The surface that this nanobody covers on its target, a bacterial ABM domain-containing protein, combines a helical stretch with a neighbouring loop and strand. Hydrophobic side chains lie among charged ones, most of them acidic.

Target sequence: MAVKIIIVRRVPREKEEDLRPLLLKMRALANTCPGYISGETLINYDDPEERLVISSWRALENWQDWVEDPRRRELQSQVDALLGSETLYSIYYNG

Starting nanobody sequence: EVQLVESGGGLVKPGGSLRLSCAASGRTDSLATMAWFRQAPGKEREFVSAITSGGSTYYADSVKGRFTISRDNAKNSLYLQMNSLRAEDTAVYYCAAILVNLRHFTDGYFRYWGQGTLVTVSS

Predicted complex (target, then binder):
Amino acid sequence: MAVKIIIVRRVPREKEEDLRPLLLKMRALANTCPGYISGETLINYDDPEERLVISSWRALENWQDWVEDPRRRELQSQVDALLGSETLYSIYYNG
Amino acid sequence: EVQLVESGGGLVKPGGSLRLSCAASGRTDSLATMAWFRQAPGKEREFVSAITSGGSTYYADSVKGRFTISRDNAKNSLYLQMNSLRAEDTAVYYCAAILVNLRHFTDGYFRYWGQGTLVTVSS
């Protein structure tokens, strides 16, 4: 069953330029993984430092394998160090 | 790649206390959410408590005010202090972990599991 992963980050404007290449690399790596469908980045209209990513996968297990990928772990560590705040994840499926 | 080992289970009388521990080893540098689940005989495994990498704590309604979760990141260890134990707390308690911080704590979301430690609350 396909899943949509809702990923919320807080991105201060002064950090956006440094963050961009890390997130581009992350999406490029995810695109090579089994079960990846698509990714979409949204900006909260009322709070532009809030970023929401919708990451779509063919099955929950595919996303779980991606979470464990050493390349994702390294990039996510760099993202965390840059932002200083936690990334929050939620798992959805089409209702 | 990550191993979890629980300890501290045992037999205790109603009203008693136990402290469960969970030691994480292996590649623990990216552990985000750690949690306790439990499974009583004949029942589905249920969420007990979780703690995020940022220190936020969560509890099932049935244990609020009686159980306290904590973690020691230097030792890669998770703890559950269980006070005012009741017969219905009898279960195998499992340590679980995942590399992302979740909003909801369904057991199928967690990748890493310990073998469990038995807690028996009986007169």

Residues are numbered sequentially along each chain, without an antibody numbering scheme. The target's helical stretch presents L60, W63, Q64, D65, V67, E68, R72 and R73, its loop runs from E86 to Y89, and its strand continues through S90 and I91. The nanobody's CDR3 spans these elements, while CDR1 meets target R73 and CDR2 meets target E86.

All structures and binding effects here are computed, and experiments might show something different. Each variant is built on and compared with the reference, the best design so far, which is initially the starting nanobody.

The variant G54→D/Y109→N is predicted to impair binding severely. In CDR2, D54 keeps the backbone hydrogen bond to target E86 but brings its own acid against that glutamate. In CDR3, Y109 rests on target L60 and I91 and bonds through its backbone to Q64, whereas asparagine retains only I91. The neighbouring G108 also loses its bond to target Q64. Both charge repulsion and lost hydrophobic cover could contribute.

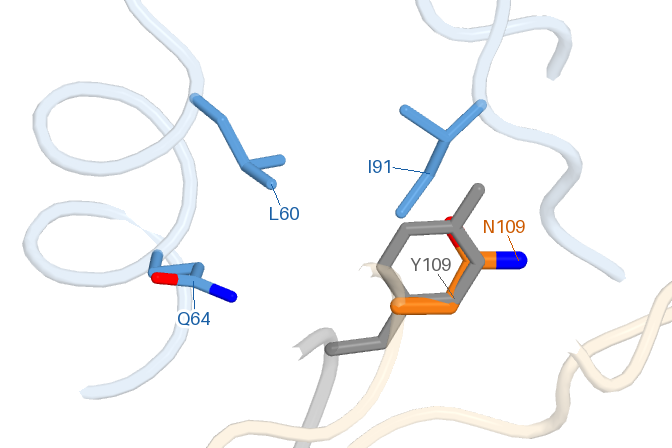
Y109→N beside target L60, Q64 and I91, with the old side chain in gray, the new one in orange and target residues in blue. The close-ups each come from a single predicted structure, whose polar contacts are dashed; the text goes by what most predictions agree on, which may be fewer bonds.

With R103→G/Y109→S, computed binding goes down sharply. Glycine preserves the main-chain hydrogen bond between binder position 103 and target Y89, but has no side chain to lay against L88. Serine at 109 gives up target L60 and Q64 and only grazes I91. Stripping away side-chain bulk at both places probably costs more than is recovered by new contacts, such as that of binder H104 with target S90.

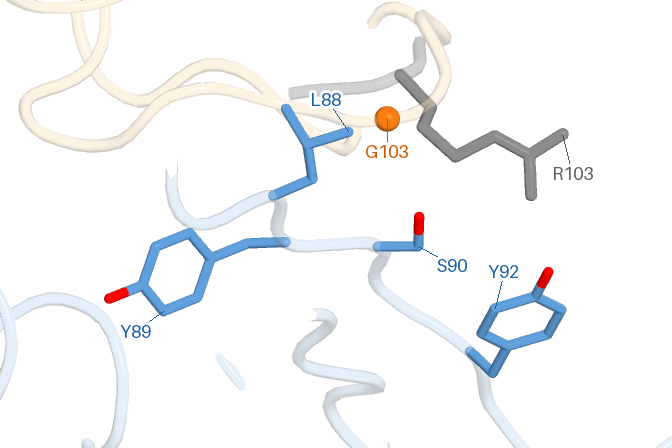
R103→G with target L88, Y89, S90 and Y92.

The pair L99→F/Y109→H is predicted to impair binding. L99, in CDR3, lies against target V67, E68 and R73, and phenylalanine keeps the latter two. Histidine at 109 still meets target I91 but loses L60 and Q64, so a smaller, more polar ring does not reproduce the tyrosine's contacts. Binder N101 also loses its hydrogen bond to target E86. This variant alone cannot apportion the loss.

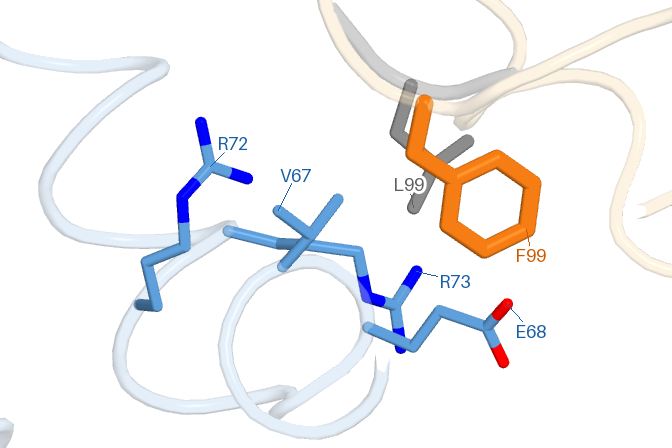
L99→F with target V67, E68, R72 and R73.

Computed binding goes far down for L99→P/L102→F. Phenylalanine turns a marginal CDR3 contact at 102 into close packing with target W63, Y89 and I91, while proline at 99 loses R73. Farther along the loop, binder Y109 loses its bond to target Q64. Proline restricts the backbone and lacks an amide hydrogen, so it may distort CDR3, although the larger residue at 102 could also displace the loop.

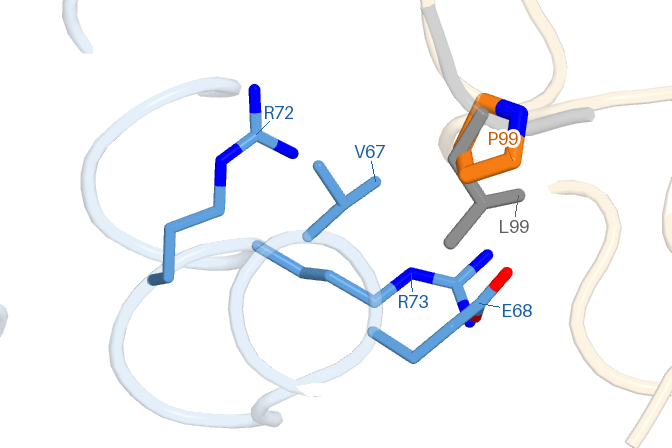
L99→P near target V67, E68, R72 and R73.

Combining L102→E/Y109→S is predicted to impair binding greatly. The modelled complex is too uncertain for the new contacts to be read. In the reference, L102 sits at the edge of target L88, Y89 and I91, so a plausible explanation is that a charge arrives beside a hydrophobic patch just as the ring covering L60 and I91 is removed.

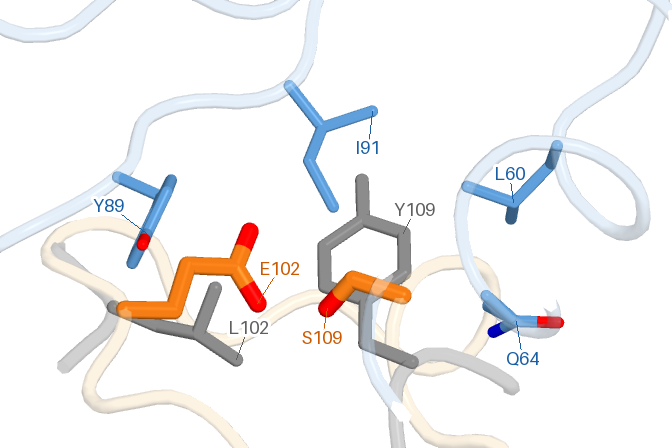
L102→E/Y109→S with target L60, Q64, Y89 and I91.

S53→Y/L99→Y leaves computed binding about where it was. Position 53 in CDR2 only brushes target E86, whether it holds serine or tyrosine. Y99 keeps target E68 and R73 while losing V67, and binder N101 loses its bond to target E86. Position 99 thus appears able to hold an aromatic ring, but with no gain the reference stays the same.

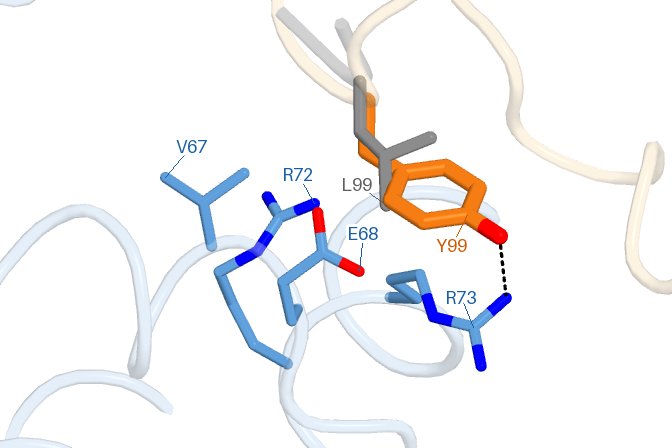
L99→Y alongside target V67, E68, R72 and R73.

For R27→K/N101→D, computed binding goes down. Lysine in CDR1 largely withdraws from target R73, giving up packing while relieving a close pairing of positive charges. In CDR3, D101 keeps the main-chain bond to target Y89, but the hydrogen bond to E86 gives way to two adjacent negative charges. Asparagine can donate a hydrogen bond to a carboxylate and aspartate normally cannot, which makes this a likely contributor.

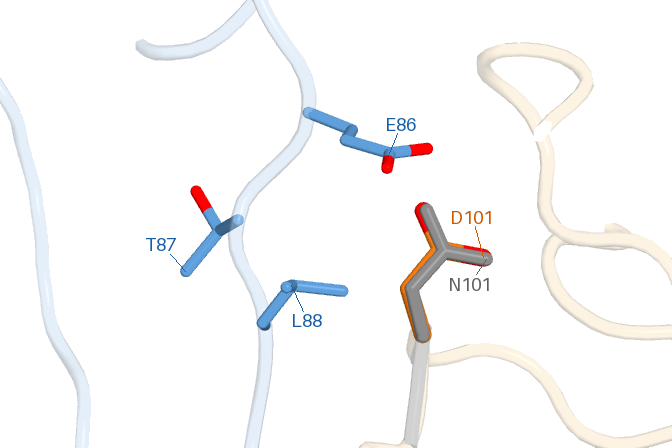
N101→D with target E86, T87 and L88.

The substitutions S30→Y/T52→V are predicted to impair binding. In CDR1, tyrosine settles against target R73, which serine only skims. In CDR2, valine loses the threonine's faint contact with target E86. These small changes do not explain the decline.

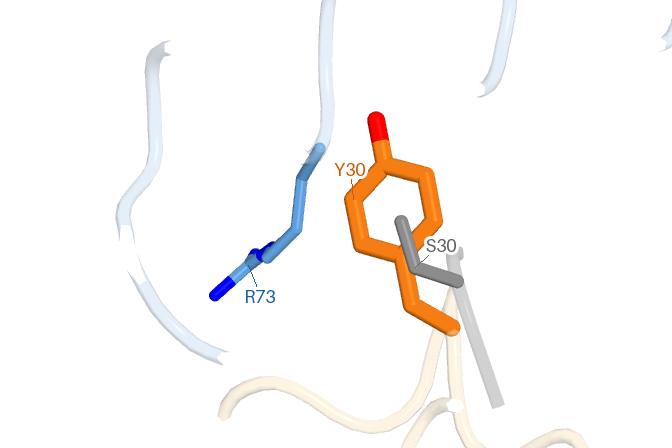
S30→Y beside target R73.

V100→L/R111→K sends computed binding steeply down, and the model finds no reliable placement for the nanobody. In the reference, V100 nestles among target W63, V67 and Y89, while R111, also in CDR3, forms a salt bridge with target D65 and leans on E68. Both substitutions preserve chemical class, but leucine may be too long for the valine's niche, and lysine lacks the broad hydrogen-bonding group of arginine.

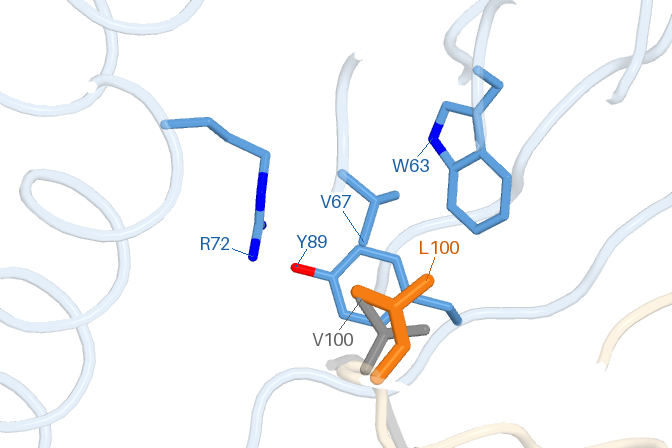
V100→L among target W63, V67, R72 and Y89.

In the variant G108→D/Y109→T, computed binding goes down a long way. D108 maintains the backbone bond to target Q64. T109 touches target I91 but loses L60 and its own bond to Q64. The lost contacts point to position 109, where threonine seems too short to span the hydrophobic pair, though an effect of the aspartate cannot be excluded.

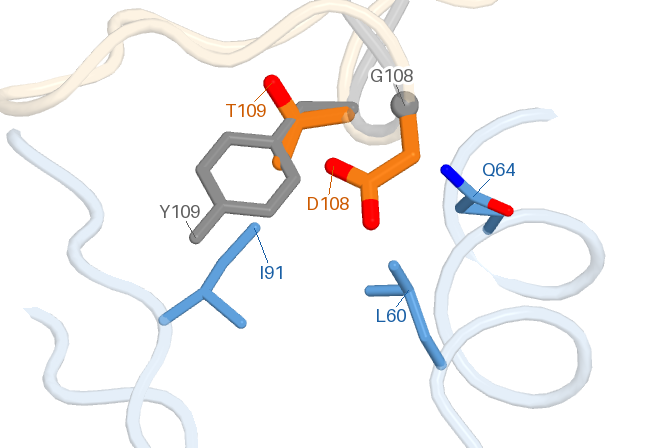
G108→D/Y109→T with target L60, Q64 and I91.

The pair R103→L/H104→N is predicted to improve binding. Leucine preserves both the contact with target L88 and the main-chain bond to Y89, now offering a wholly nonpolar side chain to a nonpolar partner. H104 has no consistent partner, whereas N104 hydrogen-bonds to the backbone of target I91, extending the hold of CDR3 along the strand. Either substitution may supply the gain, which comes even though binder L99 loses target V67. Both are carried forward in the new reference.

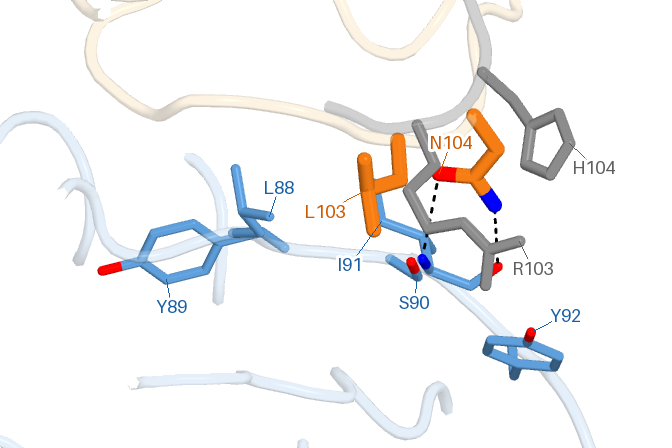
R103→L/H104→N along target L88, Y89, S90, I91 and Y92.

Adding S30→E/G108→A makes no appreciable difference to computed binding. In the current reference S30 already hydrogen-bonds to target R73, so the glutamate's salt bridge and packing replace an existing interaction, perhaps with little net benefit. Alanine at 108 keeps the backbone bond to target Q64. Neither substitution is retained.

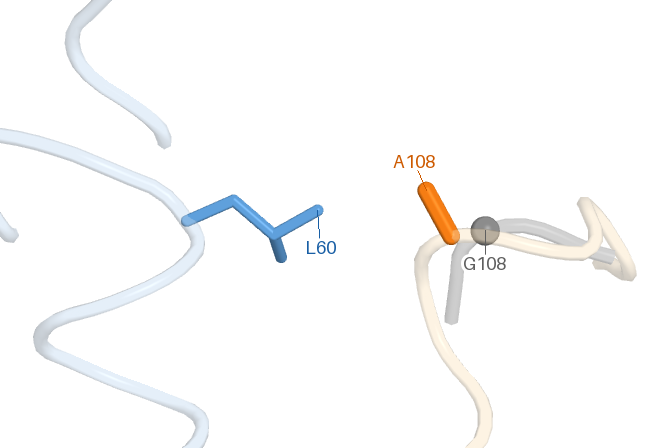
G108→A near target L60.

V100→F/Y109→E is predicted to impair binding heavily. No dependable arrangement of the complex emerges, so any explanation rests on the old contacts. Phenylalanine may overfill the space among target W63, V67 and Y89, and glutamate would put a charge where the tyrosine ring covers L60 and I91.

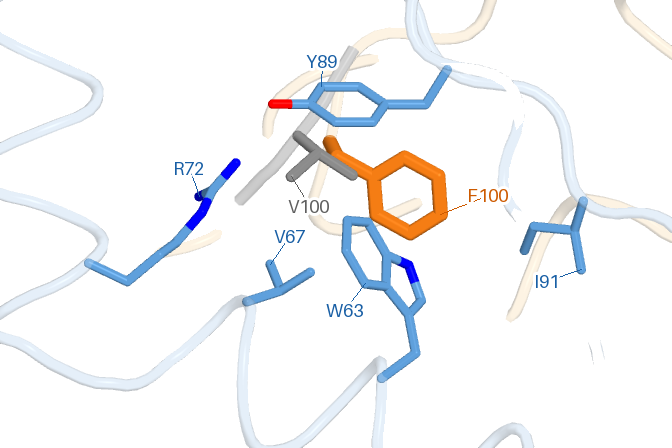
V100→F with target W63, V67, R72, Y89 and I91.

With L99→F/Y109→F, computed binding goes up. F99 keeps target E68 and R73 and adds a backbone hydrogen bond to R72. F109 covers target L60 and I91 as tyrosine does, and restores the backbone bond to Q64 that Y109 lacks in the current reference. The tyrosine hydroxyl therefore seems dispensable. Because L99→F earlier accompanies a decline when paired with histidine at 109, a hydrophobic ring there probably matters, although the backgrounds differ. This variant becomes the reference.

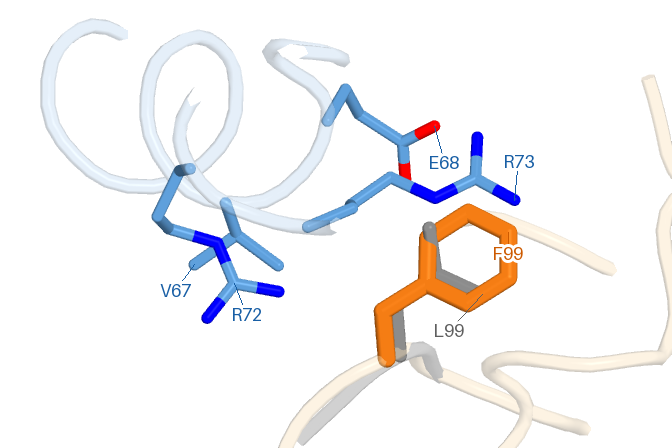
L99→F beside target V67, E68, R72 and R73.

Computed binding goes down with T52→R/F109→N. T52 hydrogen-bonds to target E86 in this reference, and arginine trades that bond for contact with L88. N109 keeps target I91 but releases L60 and Q64. Elsewhere, binder F99 and N101 lose contacts while N104 and R111 gain them. Uncovering target L60 fits the earlier declines, though the arginine's share is unknown.

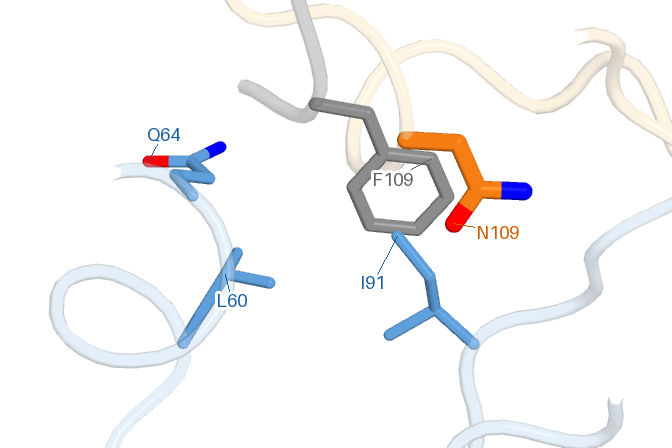
F109→N with target L60, Q64 and I91.

The substitutions T52→G/G108→E are predicted to improve binding. Glycine at 52 gives up the hydrogen bond to target E86, and the adjacent binder residue S53 takes it over, possibly helped by a more flexible CDR2. E108 keeps the same backbone bond to target Q64, while binder F99 loses target R72 and R73. The contacts offer no clear reason for the gain. Both substitutions pass into the reference.

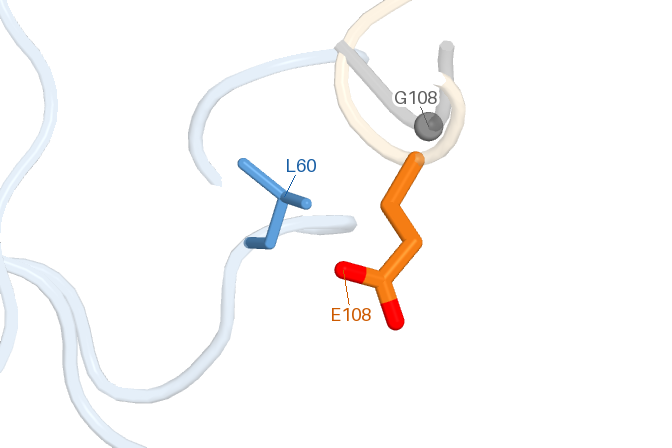
G108→E near target L60.

For N104→H/F109→H, computed binding goes down markedly. N104 lies against target S90 and bonds to the backbone of I91, whereas histidine makes only glancing contact with S90 and Y92. H109 retains target I91 and the bond to Q64 but loses L60. Keeping that bond is evidently not enough when the hold on the strand and the cover over L60 are weakened together.

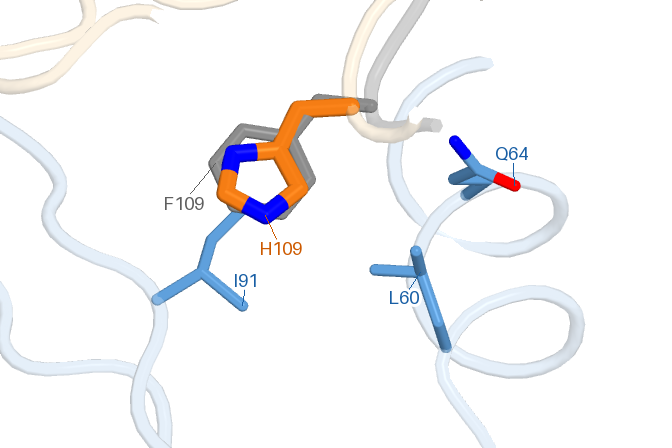
F109→H with target L60, Q64 and I91.

The best design overall is therefore the reference carrying T52→G/L99→F/R103→L/H104→N/G108→E/Y109→F. Together these substitutions are predicted to improve binding greatly over the starting nanobody, and the interface is modelled with confidence.

Final nanobody sequence: EVQLVESGGGLVKPGGSLRLSCAASGRTDSLATMAWFRQAPGKEREFVSAIGSGGSTYYADSVKGRFTISRDNAKNSLYLQMNSLRAEDTAVYYCAAIFVNLLNFTDEFFRYWGQGTLVTVSS

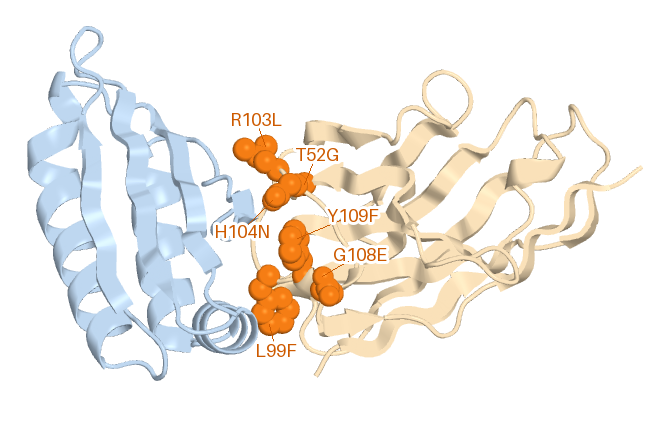
The whole final complex, with the target in pale blue, the nanobody in pale orange and side chains that differ from the start as orange spheres.

Against this target, the predictions favor a CDR3 that combines fitted hydrophobic side chains with hydrogen bonds to the target's backbone. Position 109 does best with phenylalanine or tyrosine, spanning target L60 and I91. Valine at 100 fits among target W63, V67 and Y89. Along the loop and strand, the favored residues are asparagine at 101 for target E86 and Y89, leucine at 103 for L88 and Y89, and asparagine at 104 for S90 and the backbone of I91. Around this core, binder R111 pairs with target D65 and E68, binder Y112 bonds to target E68, and binder D29 and S30 engage target R73. Binder position 99 accepts leucine or an aromatic ring, and 108, which bonds through its backbone, accepts glycine, alanine or glutamate.

The predictions disfavor small, polar or charged replacements at binder position 109, larger residues at 100, proline at 99, glycine at 103, and acids at 101 or 102. Since all substitutions come in pairs, these preferences are inferences, and the best supported is to keep a hydrophobic aromatic ring across target L60 and I91.